# Designing a nanobody against a DUF7674 domain

The binder covers a largely helical face of a DUF7674 domain-containing protein from Pirellulaceae, where aromatic and aliphatic side chains lie among acidic ones and a few loops. Everything said here about structure and binding comes from computation, not experiment.

Target sequence: MIDRAEMMQAIVSSCPAFAADYDAFVAEWKDESEIPYYLALGGFAQYVISLLETADRLRLQAAFEMIERLHIEGDKYVREAATTGILESLQNTSLHSQTKPDQFLEFLRPVSLRYWRKLEEFWEKGTIITDD

Starting nanobody sequence: DVQLVESGGGLVQPGGSLRLSCAASGDIFSIQMMGWYRQAPGKQRELVATIMRGGAAEYADSVKGRFTISRDNAKNTVYLQMNSLRPEDTAVYYCNAVDLYRGFKFSRYWGQGTLVTVSS

Co-folded model of the target and the binder:
Amino acid sequence: MIDRAEMMQAIVSSCPAFAADYDAFVAEWKDESEIPYYLALGGFAQYVISLLETADRLRLQAAFEMIERLHIEGDKYVREAATTGILESLQNTSLHSQTKPDQFLEFLRPVSLRYWRKLEEFWEKGTIITDD
Amino acid sequence: DVQLVESGGGLVQPGGSLRLSCAASGDIFSIQMMGWYRQAPGKQRELVATIMRGGAAEYADSVKGRFTISRDNAKNTVYLQMNSLRPEDTAVYYCNAVDLYRGFKFSRYWGQGTLVTVSS
Repeated sequence: MIDRAEMMQAIVSSCPAFAADYDAFVAEWKDESEIPYYLALGGFAQYVISLLETADRLRLQAAFEMIERLHIEGDKYVREAATTGILESLQNTSLHSQTKPDQFLEFLRPVSLRYWRKLEEFWEKGTIITDD
Repeated sequence: DVQLVESGGGLVQPGGSLRLSCAASGDIFSIQMMGWYRQAPGKQRELVATIMRGGAAEYADSVKGRFTISRDNAKNTVYLQMNSLRPEDTAVYYCNAVDLYRGFKFSRYWGQGTLVTVSS
């Protein structure tokens, strides 16, 4: 079970090219009692968008395998964070320049794809996102 | 630049309630997170609650079940409903907003603070 305290290290271990960005983020928040985890996940989402921009398919596959692990192996906090922290950020069109959120569909694994579709429904209809 | 203006602080008895609000204005790109921090005299500033653009909220353990954060994205306004207030909640409460840009750039904005005093 991946918990709140382990989540970011698990991400960095699986996606080591994100490590420099993550370390810079942590340094920026060094004077706070803890980092804001949902913002760190937003940074990971930006890293994933950058992989799409450069067509780095191998790192994209690794990123979405890690996101799937967070949904499957994560505790309640981590599963919610993977959806509302990572997937929601990937759907934020303001963070895309030459890319679109729909380009991620081919990389989403089964559990993450279910939550991706629930988020789309939330944005269109205002439905509540629940944990399965 | 983004400006944050808090309101709703004041003096309240233990067990009472207050509702804080904070409106963001200015050159807003994409405010991903809004939240409340607090700082008591002689203490380090601590997180109270945060809320993401999509509604996901986090709370400090010390306020769970007593405080509720919400936001109105159309007004770029965040609210903190504080119930069952305790003397330990006495602090200056600061509104926070984080605008997240492409390339993992962000800007952190802070309000000037609103004082909450919980005293009999």

Residues are numbered sequentially along each chain, not by an antibody scheme. Mutations are always in the binder, and each design is compared with the parent, the best design up to that point.

## The CDR2 and CDR3 contacts

Does E58H improve binding, or is it a liability?

Prediction: It's a liability. In the parent, CDR2's Glu58 forms a salt bridge with target Arg4, rests against target Tyr38 and Tyr77, and hydrogen-bonds to the latter. The histidine design cannot be placed reliably. A mostly uncharged ring may be a poor substitute for this network, but no new contacts are available to check.

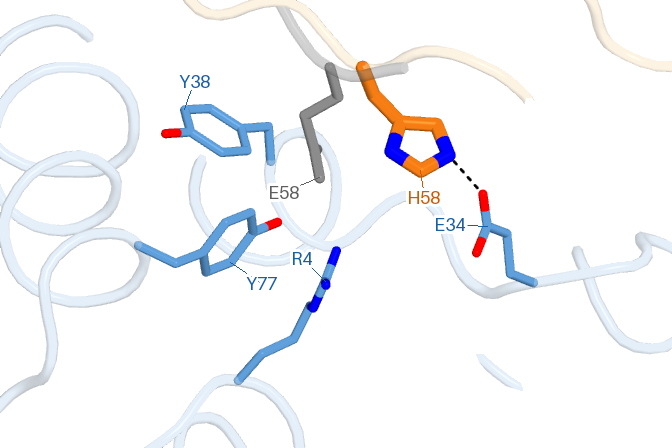
E58H beside target Arg4, Tyr38 and Tyr77, with the old side chain gray, the new one orange and target residues blue. These views use one predicted model apiece and draw its polar contacts as dashes; some don't hold up in repeat predictions, and the text doesn't count them.

Which label fits R102L with F104I: beneficial, detrimental or neutral?

Prediction: Detrimental. In CDR3, Arg102 lies against target Leu95 and Ser97, while Phe104 covers target Phe18, Asp21, Phe25 and Gly43. Isoleucine offers less surface than a ring, and leucine removes a charge, but with the new pose uncertain, neither can be singled out.

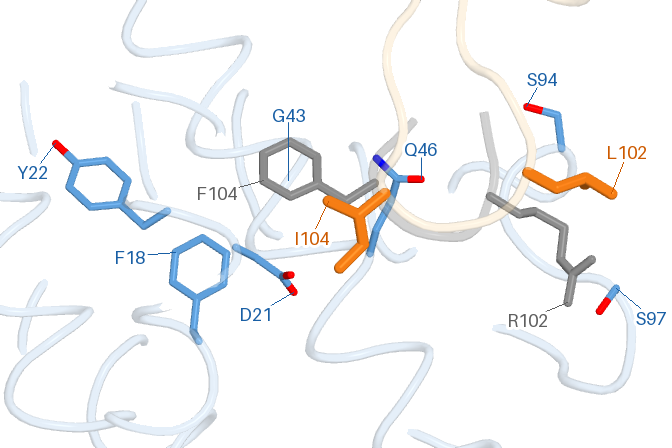
F104I and R102L near target Phe18, Asp21, Gly43 and Ser97.

Should you expect E58S with F104Q to leave binding intact, or change it?

Prediction: Change it, much for the worse. No dependable complex emerges. Serine gives up the charge that pairs with target Arg4, and glutamine puts a polar amide where a ring meets target Phe18 and Phe25. Weakening two separate patches plausibly explains the large drop.

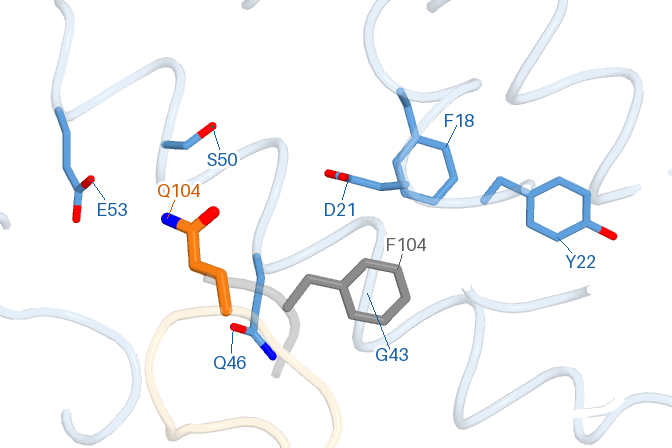
F104Q among target Phe18, Asp21, Gly43 and Gln46.

What is the binding outcome of G54S with G103R?

Prediction: A reduction. Both glycines hydrogen-bond through their backbones, CDR2's Gly54 to target Glu88 and CDR3's Gly103 to target Gln46. Added side chains might disturb such close approaches, though the model yields no trustworthy arrangement to show which does.

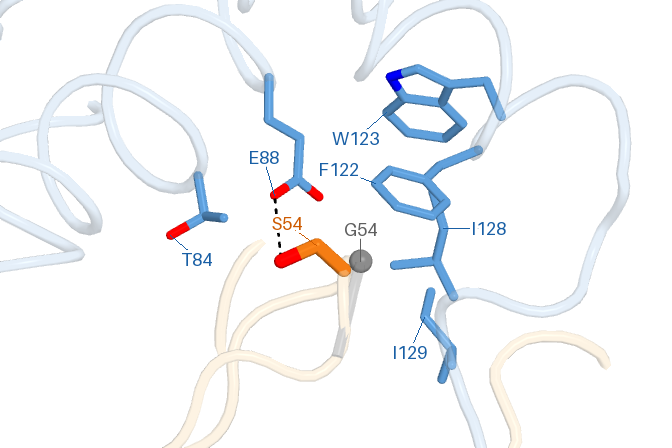
G54S near target Thr84, Glu88, Phe122 and Trp123.

True or false: V98I with F106Y changes binding very little.

Prediction: False; binding improves. In CDR3, Val98 touches target Leu39, and the longer isoleucine also reaches target Trp29. Phe106 lies against target Phe25, Glu28 and Trp29; tyrosine keeps a ring there, adds contact with Leu39, and hydrogen-bonds to Glu28 and Trp29. A hydroxyl-bearing ring seems suited to this partly polar patch, although the credit cannot be divided. Both mutations are carried forward.

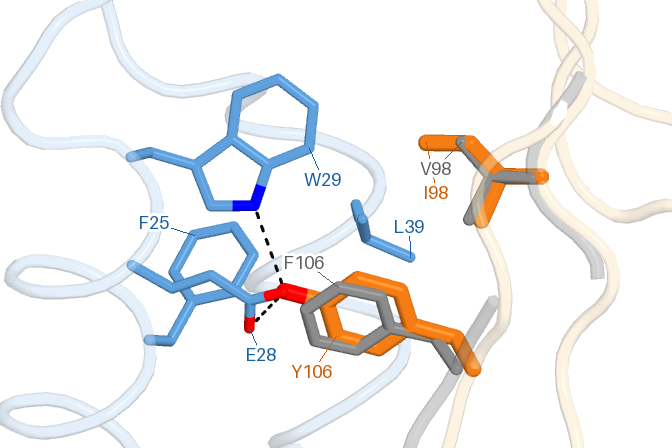
F106Y and V98I beside target Phe25, Glu28, Trp29 and Leu39.

## CDR1 and the surface around target Glu88 and Ser94

Is F29L with S30G a help to binding, or a liability?

Prediction: A liability. In CDR1, Phe29 leans on target Ser94 and Ser30 hydrogen-bonds to target Asn92. The mutations shrink the first side chain and delete the second, perhaps loosening the loop, and the binder's position becomes uncertain.

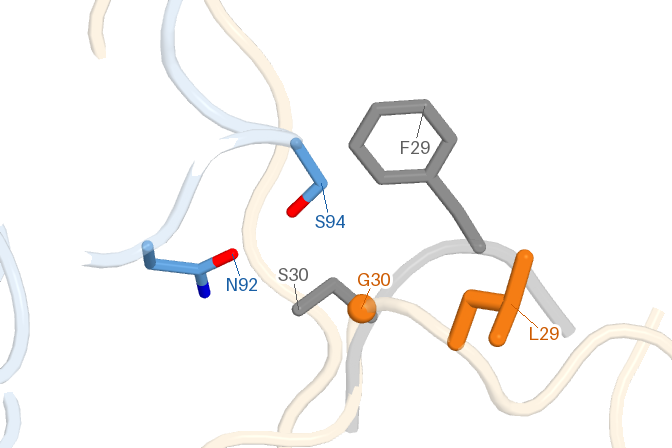
S30G and F29L near target Asn92 and Ser94.

Choose one label for G54A: beneficial, detrimental or neutral.

Prediction: Beneficial, and strongly so. In this parent, Gly54 only grazes target Glu88, Phe122 and Trp123. Alanine settles against both rings, and its backbone hydrogen-bonds to Glu88. One methyl group probably fills a small hydrophobic gap while restraining the loop. The gain comes despite a lost salt bridge between binder Arg53 and target Glu88, and Ala54 joins the parent.

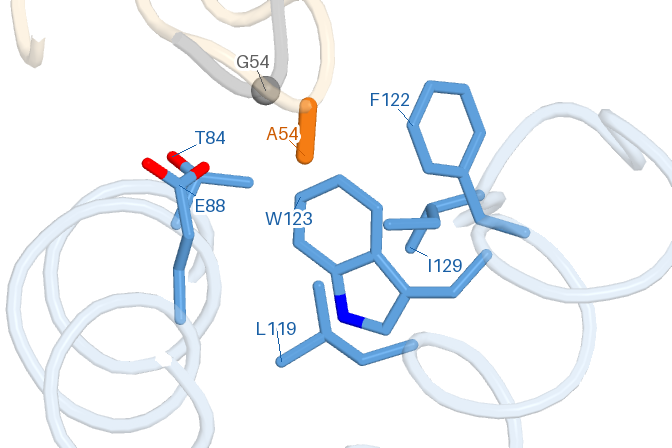
G54A beside target Glu88, Phe122 and Trp123.

Would R102K with R108Y leave binding intact, or change it?

Prediction: Change it, greatly for the worse. Arg102 contacts target Leu95 and the Ser94 backbone, whereas lysine turns to a salt bridge with target Glu53 and a hydrogen bond to Ser97. Tyr108, also in CDR3, keeps arginine's contact with target Trp29 and adds a hydrogen bond. These look like fair trades, but binder Ala54 loses target Trp123 and binder Tyr106 loses its bond to target Glu28. The cost may lie in those more distant changes.

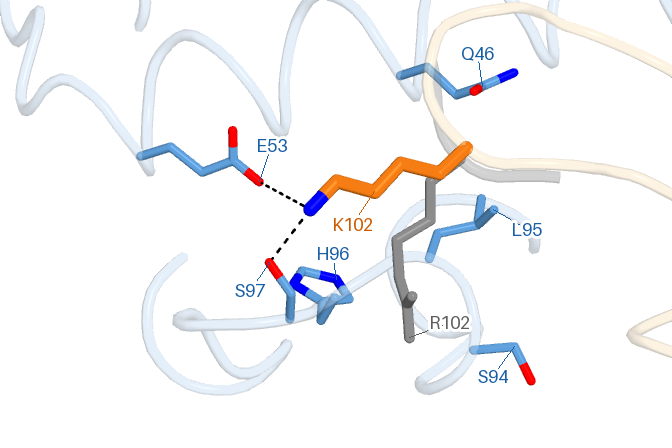
R102K near target Glu53, Ser94, Leu95 and Ser97.

## Target Tyr38, Gln46 and their surroundings

What happens to binding with A56G and E58D together?

Prediction: An improvement. CDR2's Ala56 rests on target Tyr38, Glu80 and Thr84, which glycine merely brushes. The shorter Asp58 keeps glutamate's contacts with target Arg4, Tyr38 and Tyr77. Elsewhere, binder framework residues Gln44 and Arg45 engage target Asp31 and Glu32 respectively, while CDR1 contacts fall away. Trimming CDR2 may let the nanobody sit differently. Both mutations pass into the parent.

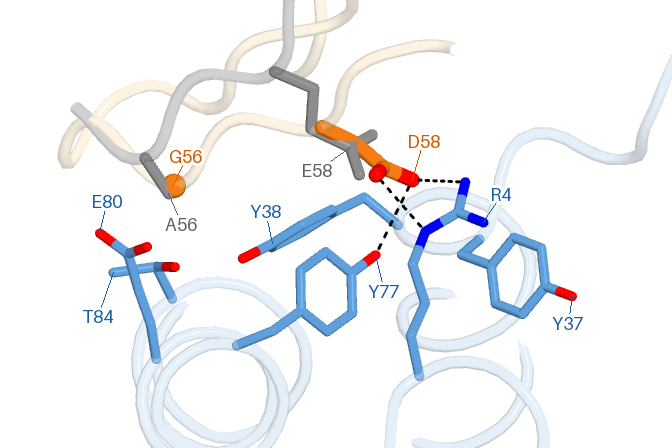
E58D and A56G near target Arg4, Tyr38, Tyr77 and Thr84.

True or false: G103A with Y106W makes little difference to binding.

Prediction: False; binding deteriorates. Ala103 preserves the backbone hydrogen bond to target Gln46. Trp106 still lies against target Phe25 and Trp29, but lacks tyrosine's hydrogen bonds to Glu28 and Trp29 and its contact with Leu39. Those losses are a plausible cause, though the alanine may contribute.

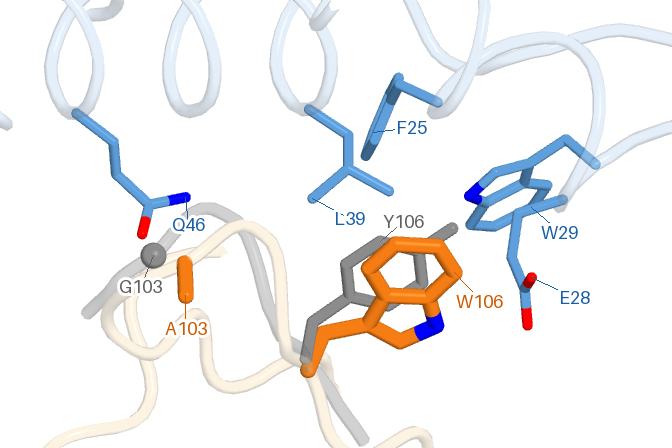
Y106W and G103A near target Phe25, Glu28, Trp29 and Gln46.

## Target Thr84, Phe122 and Trp123

Does A54Q with L100I improve binding, or hinder it?

Prediction: It hinders it severely. Gln54 touches target Glu88 and Phe122, but loses alanine's contacts with Thr84 and Trp123 and its backbone bond to Glu88. In CDR3, Leu100 spans target Gly42, Gln46 and Leu95, while isoleucine meets Leu39 instead. Glutamine is probably too long for its site, and isoleucine's early branch may also fit poorly.

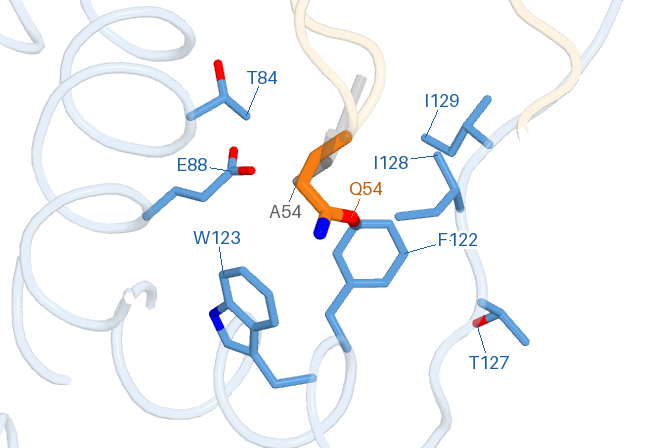
A54Q beside target Thr84, Glu88, Phe122 and Trp123.

How would you label A54D: beneficial, detrimental or neutral?

Prediction: Highly detrimental. The model finds no convincing placement. Aspartate would bring a negative charge to the spot where alanine nestles against target Phe122 and Trp123, next to the acidic Glu88. Crowding, charge burial and repulsion are all plausible costs.

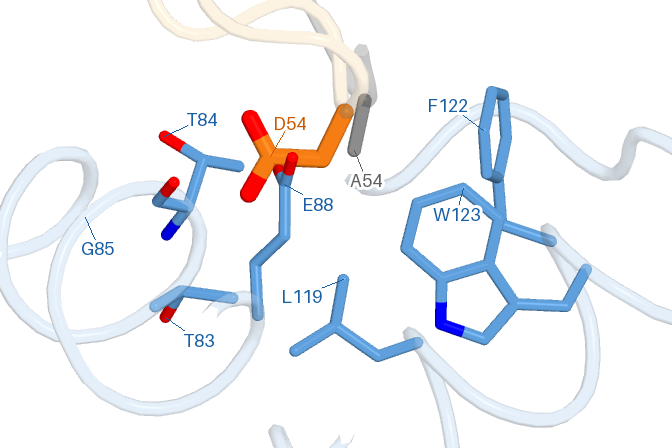
A54D laid onto the parent's pose, near target Thr84, Glu88, Phe122 and Trp123.

Should G55F with G103D preserve binding, or change it?

Prediction: Change it, sharply for the worse. CDR2's Gly55 hardly reaches target Glu80, and phenylalanine adds contact with Glu80, Thr84 and Ile129. Asp103, however, loses the backbone bond to target Gln46 and sits close to the like-charged target Glu53. Repulsion may outweigh the added surface, though the phenylalanine is not tested alone.

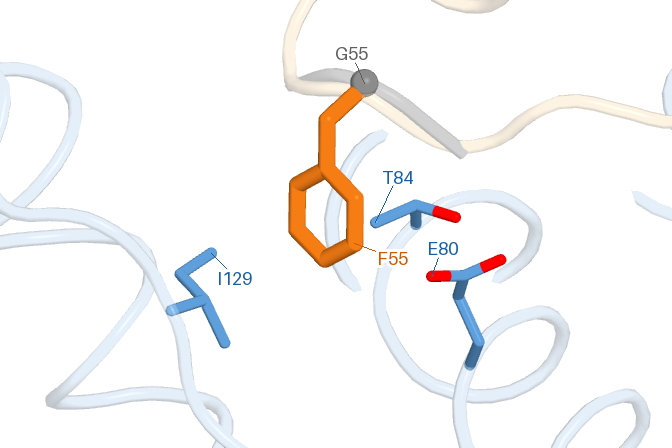
G55F beside target Glu80, Thr84 and Ile129.

## From target Trp29 to Tyr77

What do G103N and R108V together do to binding?

Prediction: They reduce it. Asn103 makes only glancing contact with target Gln46, where glycine forms a backbone hydrogen bond. Val108 still touches target Trp29, but cannot replace arginine's salt bridge with target Glu32 in this parent. Either lost polar link could account for the decline.

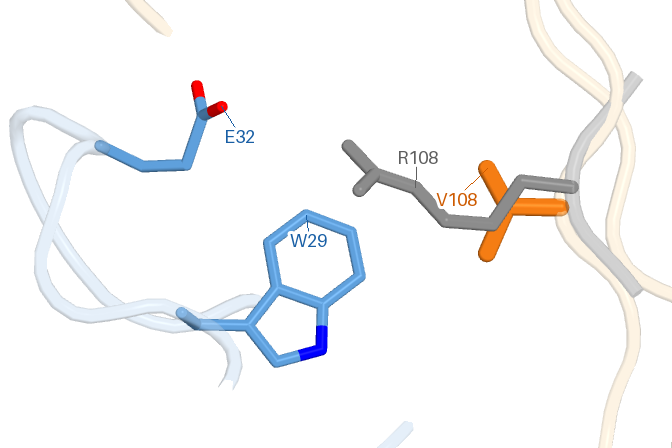
R108V near target Trp29 and Glu32.

True or false: D58Q changes binding very little.

Prediction: True. Glutamine gives up aspartate's contacts with target Arg4, Tyr38 and Tyr77, and instead hydrogen-bonds to target Glu34 and the backbones of Ile35 and Tyr37. Meanwhile, binder Asp61 takes over the salt bridge to target Arg4, and binder Tyr59 bonds to it through its backbone. This apparent compensation suggests that position 58 need not carry the charge itself. The parent keeps Asp58.

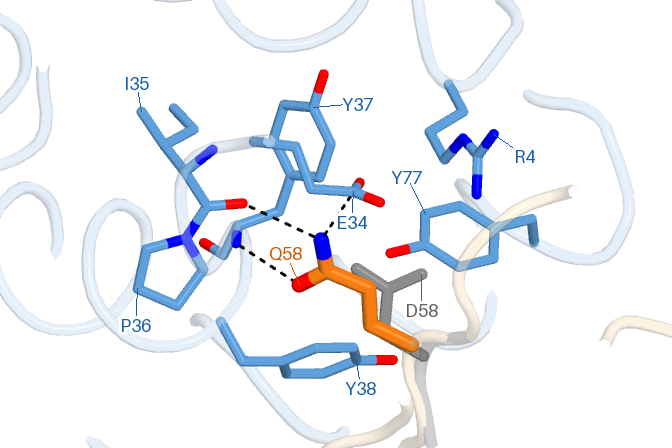
D58Q among target Arg4, Glu34, Ile35, Tyr37 and Tyr77.

Is D58E with Y106F an asset to binding, or a liability?

Prediction: A major liability. Both mutations restore starting residues. Glu58 retains the bonds to target Arg4 and Tyr77 but loses Tyr38. Phe106 keeps contact with target Trp29 and Leu39, but loses Phe25 and both hydrogen bonds. Binder Arg45 also loses its salt bridge to target Glu32. The missing hydroxyl and the longer acid may each unsettle the fit.

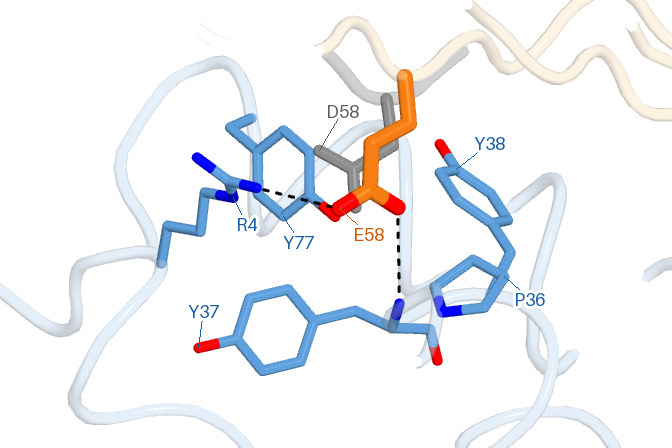
D58E near target Arg4, Tyr37, Tyr38 and Tyr77.

Pick a label for D58S with L100I: beneficial, detrimental or neutral.

Prediction: Detrimental. Ser58 keeps contact with target Tyr38 and the hydrogen bond to Tyr77, and binder Asp61 again takes over the salt bridge to target Arg4. Ile100 once more trades target Gly42, Gln46 and Leu95 for Leu39. Since the salt bridge is replaced, isoleucine is a reasonable suspect, but it is never tested alone.

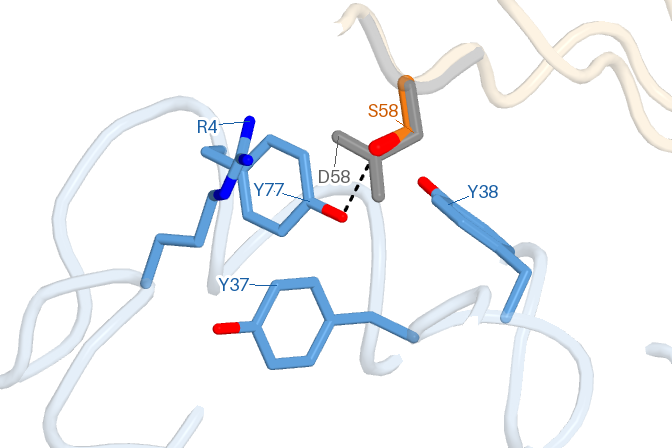
D58S near target Arg4, Tyr38 and Tyr77.

## What this target wants from a binder

The best design carries G54A, A56G, E58D, V98I and F106Y. It is predicted to bind far better than the starting nanobody, with a confidently modelled interface.

Final sequence: DVQLVESGGGLVQPGGSLRLSCAASGDIFSIQMMGWYRQAPGKQRELVATIMRAGGADYADSVKGRFTISRDNAKNTVYLQMNSLRPEDTAVYYCNAIDLYRGFKYSRYWGQGTLVTVSS

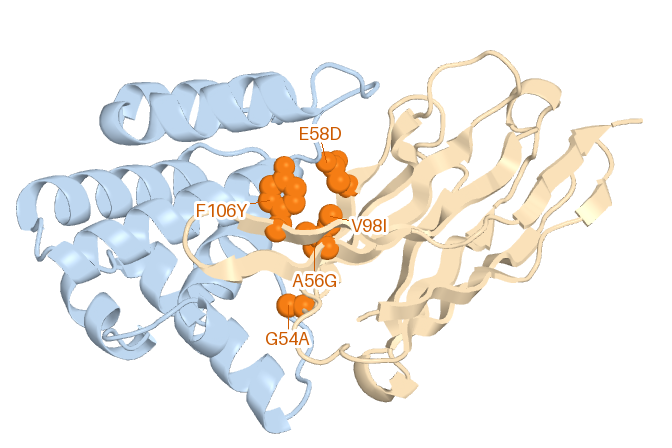
The whole final complex, with the target pale blue, the binder pale orange and side chains that differ from the start as orange spheres.

In CDR2, the predictions favor a small nonpolar side chain at position 54, against target Thr84, Phe122 and Trp123. Alanine there is the only gain traced to a single mutation. They also favor Gly56 paired with Asp58, which engages target Arg4, Tyr38 and Tyr77. Glutamine serves about as well at 58, apparently because binder Asp61 can supply the charge.

In CDR3, they favor Ile98 with Tyr106, combining nonpolar contact around target Leu39 with hydrogen bonds to target Glu28 and Trp29. They support keeping Leu100 and Arg102 against target Leu95, Gly103 beside target Gln46, and the Phe104 ring against target Phe25. Binder Arg108 and the framework's Arg45 supply positive charge for target Glu32.

The predictions argue most directly against aspartate at binder position 54 and histidine at 58. With less certainty, because the mutations come in pairs, they discourage glutamine at 54, isoleucine at 100, any side chain at 103, and replacing Arg102, Phe104, Tyr106 or Arg108. Overall, they favor small additions that fill gaps and preserve backbone hydrogen bonds over extra bulk.